A binder for this site had to cover exposed β-strands where acidic and basic side chains surround a small hydrophobic patch, so it had to suit charges of both signs as well as a greasy surface. The target was a bacterial transposase of the IS204/IS1001/IS1096/IS1165 family, possibly a single domain of it, and the binder was a nanobody.

Target sequence: MDTKVLFTMALGLQAPWEVVDLKFDEEAHRLDILINFQRGADFPCPVCGQPCKVHDTEERTWRHMNFFHYACYLTARVPRCKCDKDGVKQVQVPWARPGSGFTLMFEALLMVLVRSMTVREAAVVYKSFCKLAPAPFPAAG

Starting nanobody: QLQLVESGGGLVQAGGSMRLSCAASRNIRFSTMGWHRQAPGKQRELVAKIFVDDPDYADSVKGRFTISRDNTKNTVYLQMNSLKVEDTAVYYCAARDFKTGEDYWGQGTQVTVSS

Modelled complex:
């Protein structure tokens, strides 16, 4: 099985989304995964739901759950679609909430952990994740 | 630090062709590479960018310009065909490093298209 196909499956990605490259950095303890969409794909307008063509793209990066001891980051080519009714809108990706720097899986893990602990215990866990997970990517860009 | 050095610019007649090169000081595999241009008195605009092997072009250059990359040489190219006077500008190589989110710019190379 191709490693890109394996990670496409493991991330639960469906067409038009796919993993197109990845790299383990042994020294930095970091895994970077690159995600693209199939050329010619239509996307639903985030406002009205009508299928829209890609207008342009923007690259974005999210913090994902660790892969063993690797801090895992997803970088995707994210389209903005042109909707006849609503103008140019960035599409919603299936792995993250709008405006978040973290994947849904990462947020879900944190929510499970904090349900069974005090505020002080949650702060300790958060500090541990911050040590293994770099600060959110810069707002510029 | 990622350094980008453009080359290949100069004077060319309208209808002609020119190829720009951008040498990167380190590996560019996990970066989006691109070309921007700035004509006198105008804002800098995206001309082309390439994510992995998938290029995107400004409408004004589609069908005439081709971006490509060679990761083994850490080099990005812009092949410009059917050049017009309106293509006269300083052309900048740009990179977006996915690991840091940082943008890097070259110093620019002048392209002048004469009628």
């Amino acid at each position: 099985m191709d490693t890109k196909v394996l990670f496409t499956m493991a991330l639960g990605l469906q067409a038009p989304w796919e993993v197109v490259d990845l790299k383990f950095d042994e020294e930095a303890h970091r895994l970077d995964i690159l995600i693209n969409f199939q050329r010619g794909a239509d996307f639903p307008c985030p406002v009205c739901g009508q299928p829209c063509k890609v207008h342009d793209t923007e690259e974005r990066t999210w913090r994902h759950m660790n892969f063993f001891h690797y801090a895992c980051y997803l970088t995707a080519r994210v389209p903005r679609c042109k909707c006849d009714k609503d103008g140019v809108k960035q599409v919603q990706v299936p792995w993250a909430r709008p405006g978040s720097g973290f994947t849904l899986m990462f947020e879900a893990l944190l929510m499970v952990l904090v349900r069974s602990m005090t505020v002080r215990e949650a702060a300790v866990v958060y500090k541990s994740f911050c040590k293994l997970a770099p600060a959110p990517f810069p707002a510029a860009g | 630090q990622l350094q980008l050095v453009e080359s290949g610019g100069g004077l060319v007649q309208a209808g002609g062709s020119m190829r720009l090169s951008c040498a990167a000081s380190r590996n560019i595999r996990f970066s989006t590479m691109g070309w921007h241009r700035q004509a006198p008195g105008k804002q800098r605009e995206l001309v082309a960018k390439i994510f992995v092997d998938d290029p995107d072009y400004a409408d004004s250059v589609k069908g005439r310009f081709t971006i490509s990359r060679d990761n083994t040489k850490n080099t990005v190219y812009l092949q410009m065909n059917s050049l017009k006077v309106e293509d006269t500008a300083v052309y900048y190589c740009a990179a977006r490093d996915f690991k840091t989110g940082e943008d890097y710019w070259g110093q620019g190379t002048q392209v002048t298209v004469s009628s």

All structures and binding outcomes here were computed predictions, not experimental measurements. Residues are numbered sequentially along each chain, not by an antibody scheme. Each design was made from, and compared with, the best one so far, called the template.

## Design 1: Arg29

Changing arginine 29 to phenylalanine in CDR1 gave a design far inferior by the score. Arg29 had formed a salt bridge with the target's Asp21, which an uncharged ring cannot do, and the edited nanobody could not be placed reliably.

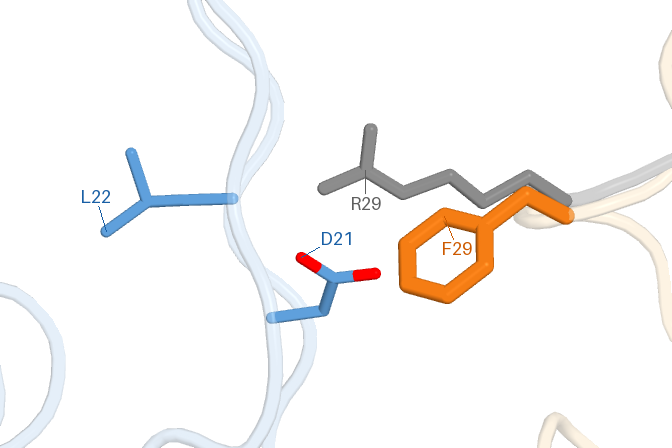
Arginine 29 (gray) to phenylalanine (orange), overlaid on the template's pose, with target Asp21 and Leu22 (blue). Each close-up shows one of several predicted models, with close polar atoms joined by dashes; a bond that most other predictions lack is treated as absent in the text.

## Design 2: Asp56

Aspartate 56 to glutamate, in CDR2, was superior by the score and entered the template. The aspartate had paired with target Arg39 and Arg77 and hydrogen-bonded to Thr57. Glutamate kept the latter two contacts, added a hydrogen bond to Thr57's backbone, and lay against the target's Asp56 and Thr57. Its longer reach apparently outweighed losing both the Arg39 salt bridge and the backbone hydrogen bond from binder Pro55 to Arg39.

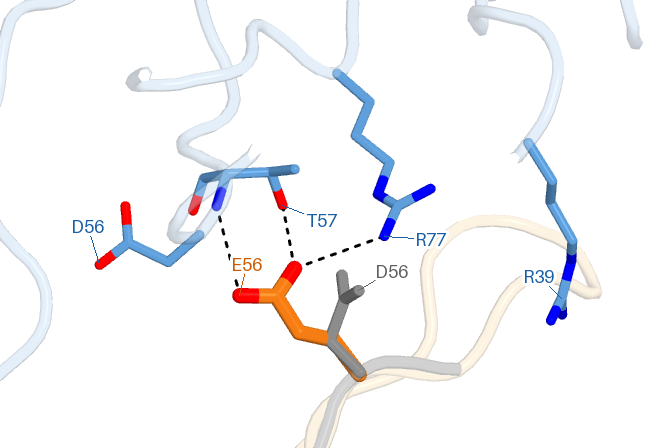
Aspartate 56 to glutamate, with target Arg39, Asp56, Thr57 and Arg77.

## Design 3: Arg96

Arginine 96 to leucine, in CDR3, scored as far inferior. Arg96 had only grazed target Glu59, Pro138 and Ala139, yet no dependable pose emerged without it. Such faint contacts did not explain the drop.

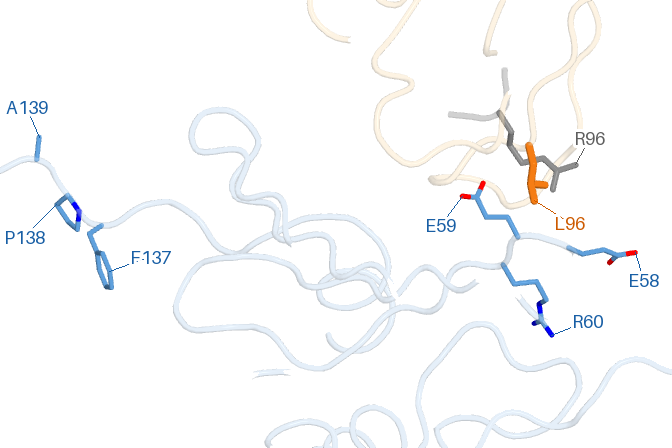
Arginine 96 to leucine, near target Glu59, Pro138 and Ala139.

## Design 4: Pro55

With proline 55 changed to glutamate in CDR2, the design was far inferior by the score. Proline had brushed target Arg39 and Arg77. Glutamate found no lasting partner, and binder Phe98 lost contact with target Leu34. Proline's rigid ring may have helped shape the loop.

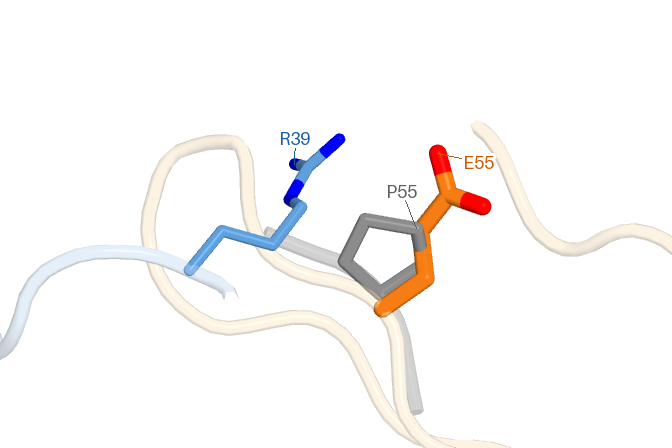
Proline 55 to glutamate, beside target Arg39.

## Design 5: Arg96

The score rated arginine 96 to valine far inferior. As with leucine, arginine's light contacts gave way to an uncertain pose. Arginine may have supported the conformation of CDR3 in a way that neither aliphatic residue could.

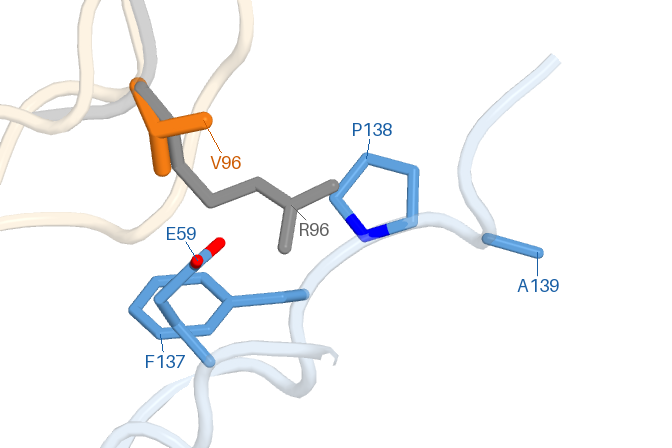
Arginine 96 to valine, overlaid on the template's pose near target Glu59, Pro138 and Ala139.

## Design 6: Asp54

Aspartate 54 to proline, in CDR2, proved far inferior by the score. Asp54 had hydrogen-bonded to target Asn36 and formed salt bridges with Arg39 and Arg77. No convincing complex was predicted with proline, perhaps because its restricted backbone distorted the loop.

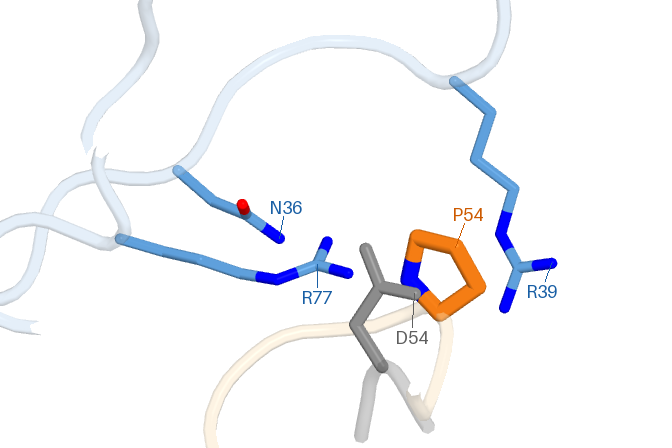
Aspartate 54 to proline, overlaid on the template's pose with target Asn36, Arg39 and Arg77.

## Design 7: Lys49

Editing lysine 49 to arginine in CDR2 made the design inferior by the score. Lysine had bonded to the backbone of target Thr57 and paired with Glu59. Arginine added a hydrogen bond to Thr57 but lost the salt bridge. CDR1 contacts also rearranged, with binder Arg29 trading target Asp21 for the backbone of Phe24. The bulkier cation seemingly disturbed the wider fit.

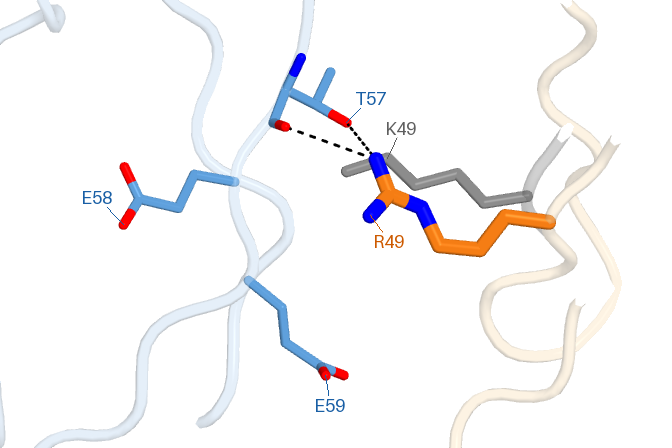
Lysine 49 to arginine, with target Thr57, Glu58 and Glu59.

## Design 8: Lys49

Lysine 49 to tyrosine was far inferior by the score. The nanobody's placement became uncertain, plausibly because a large neutral ring could not replace the slender cation linking target Thr57 and Glu59.

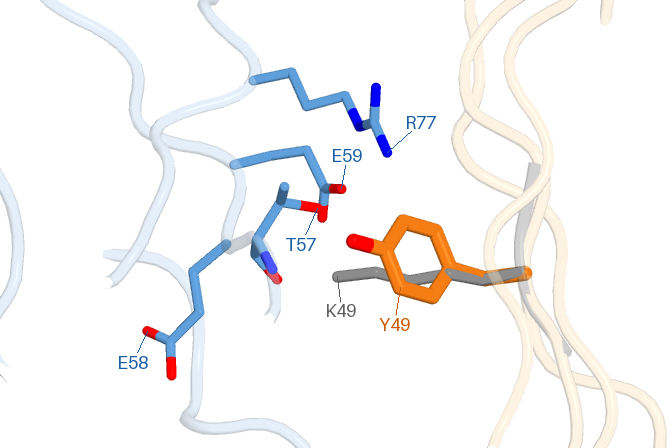
Lysine 49 to tyrosine, overlaid on the template's pose with target Thr57, Glu59 and Arg77.

## Design 9: Glu56

Glutamate 56 to lysine produced a design that scored as far inferior. Glutamate had accepted hydrogen bonds from target Thr57 and paired with Arg77, whereas lysine yielded no trustworthy pose. Reversing the charge probably turned attraction to Arg77 into repulsion.

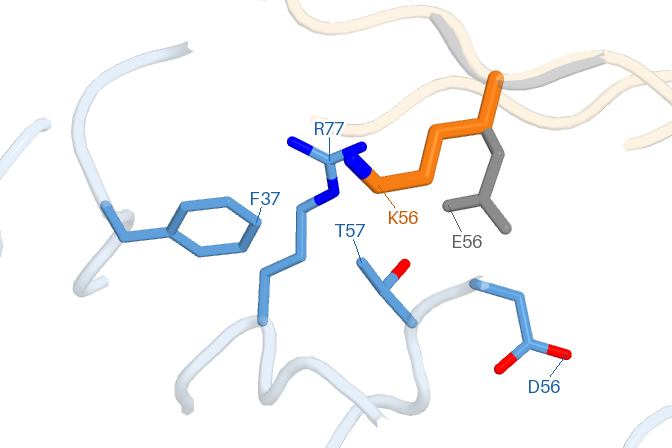
Glutamate 56 to lysine, overlaid on the template's pose with target Asp56, Thr57 and Arg77.

## Design 10: Phe98

By the score, phenylalanine 98 to glutamine in CDR3 was inferior. The ring had rested on target Leu34, Glu59 and Thr75. Glutamine instead hydrogen-bonded to Glu59, as did binder Thr32, while binder Lys49 lost its salt bridge there. The new polar contacts apparently did not repay the lost packing and charge pair.

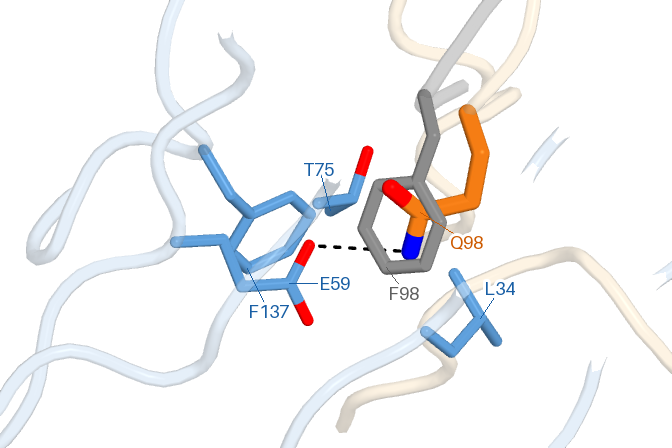
Phenylalanine 98 to glutamine, with target Leu34, Glu59 and Thr75.

## Design 11: Asp54

Aspartate 54 to asparagine came out inferior by the score. The neutral amide still bonded to target Asn36 and leaned on Arg77, but both salt bridges disappeared, and binder Phe51 lost contact with Asn36. These losses may have mattered in this template, though they did not establish that the charge was essential.

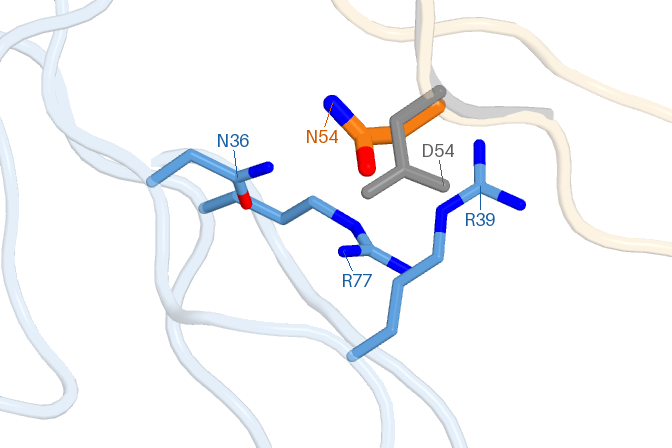
Aspartate 54 to asparagine, with target Asn36, Arg39 and Arg77.

## Design 12: Phe30

Phenylalanine 30 to methionine, in CDR1, was superior by the score and joined Glu56 in the template. The ring had touched target Asp21, Leu22, Lys23, Asp32 and Leu34, and methionine kept only the last three. A flexible hydrophobic chain may have fitted more comfortably beside Leu34 and its charged neighbours, despite touching less.

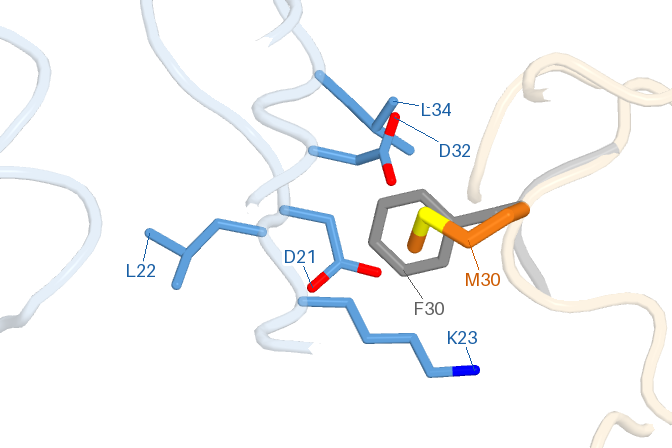
Phenylalanine 30 to methionine, with target Asp21, Leu22, Lys23, Asp32 and Leu34.

## Design 13: Phe51

Changing phenylalanine 51 to tryptophan in CDR2 left the design far inferior by the score. Phe51 had nestled against target Ile35, Asn36, Glu59 and Arg77, and tryptophan also reached Leu34, Thr75 and Ala76. Although other contacts appeared, binder Val52 and Phe98 both lost Leu34, and Phe98 lost Glu59. The larger ring probably crowded its neighbours.

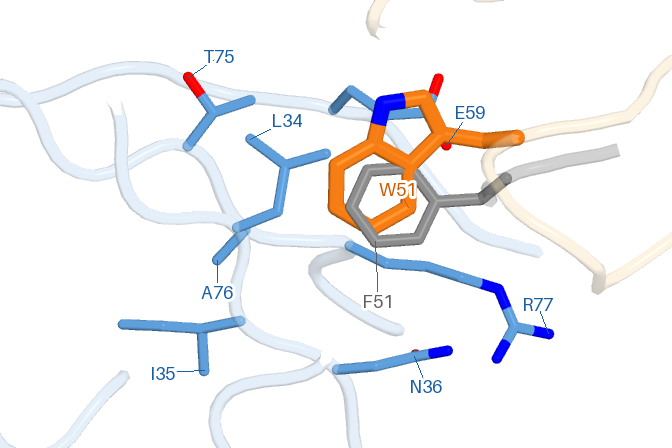
Phenylalanine 51 to tryptophan, with target Leu34, Ile35, Asn36, Glu59 and Arg77.

## Design 14: Val52

Valine 52 to leucine, in CDR2, scored as far inferior. Valine had sat against target Val20, Asp21 and Leu34. Leucine lost Asp21, the nanobody shifted, and binder Phe51 parted from target Ile35, suggesting little room for an extra carbon.

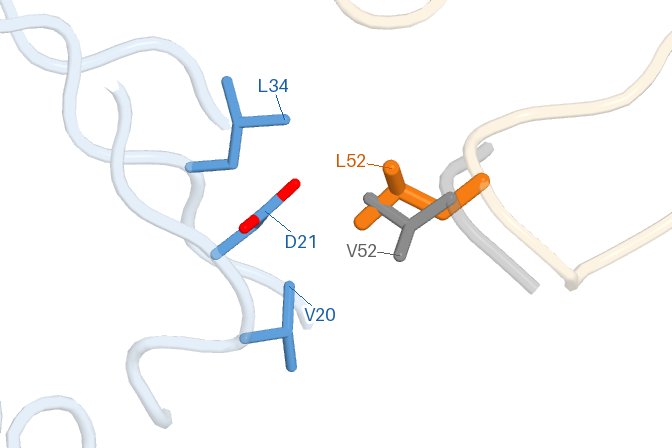
Valine 52 to leucine, with target Val20, Asp21 and Leu34.

## Design 15: Asp54

Aspartate 54 to glutamine was about level with the template by the score and was not kept. Glutamine lay against target Arg77 without aspartate's salt bridges or hydrogen bond, and binder Phe51 again lost target Asn36. The charge therefore seemed dispensable here. The contacts did not explain why glutamine was tolerated when asparagine, on an earlier template, was not.

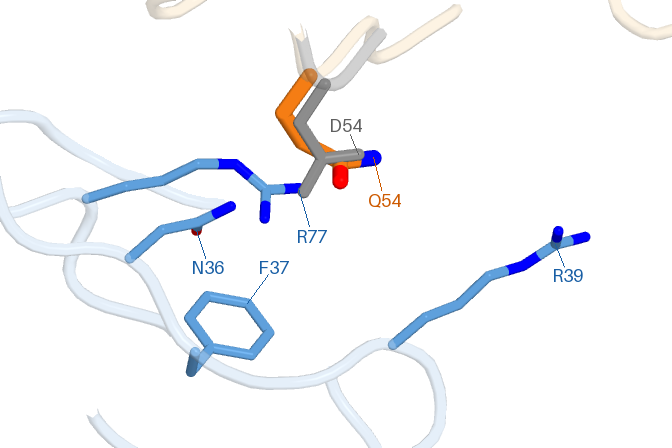
Aspartate 54 to glutamine, with target Asn36, Phe37, Arg39 and Arg77.

## Design 16: Phe51

The score rated phenylalanine 51 to proline far inferior. No reliable pose remained, probably because proline constrained the backbone and could not fill the ring's space among target Ile35, Asn36, Glu59 and Arg77.

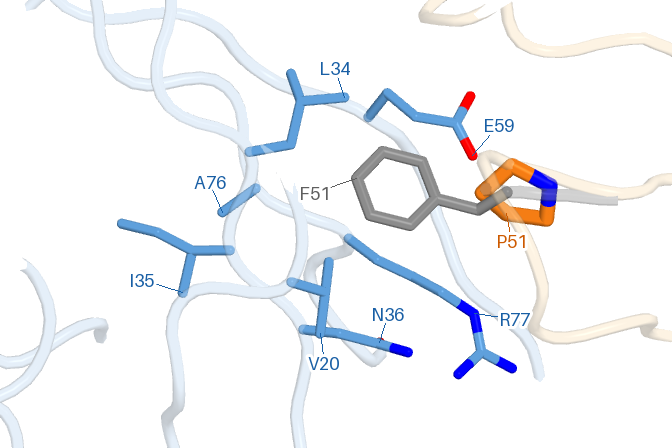
Phenylalanine 51 to proline, overlaid on the template's pose with target Ile35, Asn36, Glu59 and Arg77.

## What the predictions favored

Design 12 was the best overall and far superior to the start by the score. It carried aspartate 56 to glutamate and phenylalanine 30 to methionine, and its interface was predicted with confidence.

Final nanobody: QLQLVESGGGLVQAGGSMRLSCAASRNIRMSTMGWHRQAPGKQRELVAKIFVDDPEYADSVKGRFTISRDNTKNTVYLQMNSLKVEDTAVYYCAARDFKTGEDYWGQGTQVTVSS

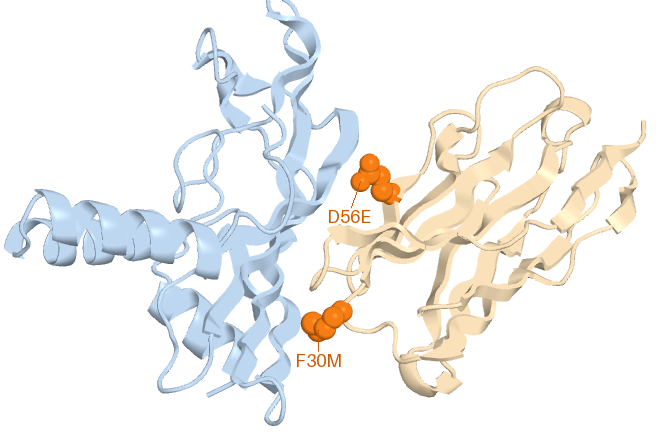
The final complex, with the target pale blue, the binder pale orange, and the edited Met30 and Glu56 side chains as orange spheres.

The predictions favored closely sized hydrophobic side chains on and around target Leu34: a flexible methionine at binder position 30, a compact valine at 52, and phenylalanines at 51 and 98. Around these they favored matched charges, with binder Arg29 facing target Asp21, binder Lys49 linking target Thr57 and Glu59, and binder Glu56 reaching target Thr57 and Arg77. Binder position 54 accepted aspartate or glutamine, while the binder's Pro55 and Arg96 were worth keeping despite little direct contact.

The binder edits to avoid, for predicted binding, were extra bulk at 49, 51 or 52, proline at 51 or 54, asparagine at 54, charge reversal at 56, glutamine at 98, and hydrophobic replacements for Arg29 or Arg96.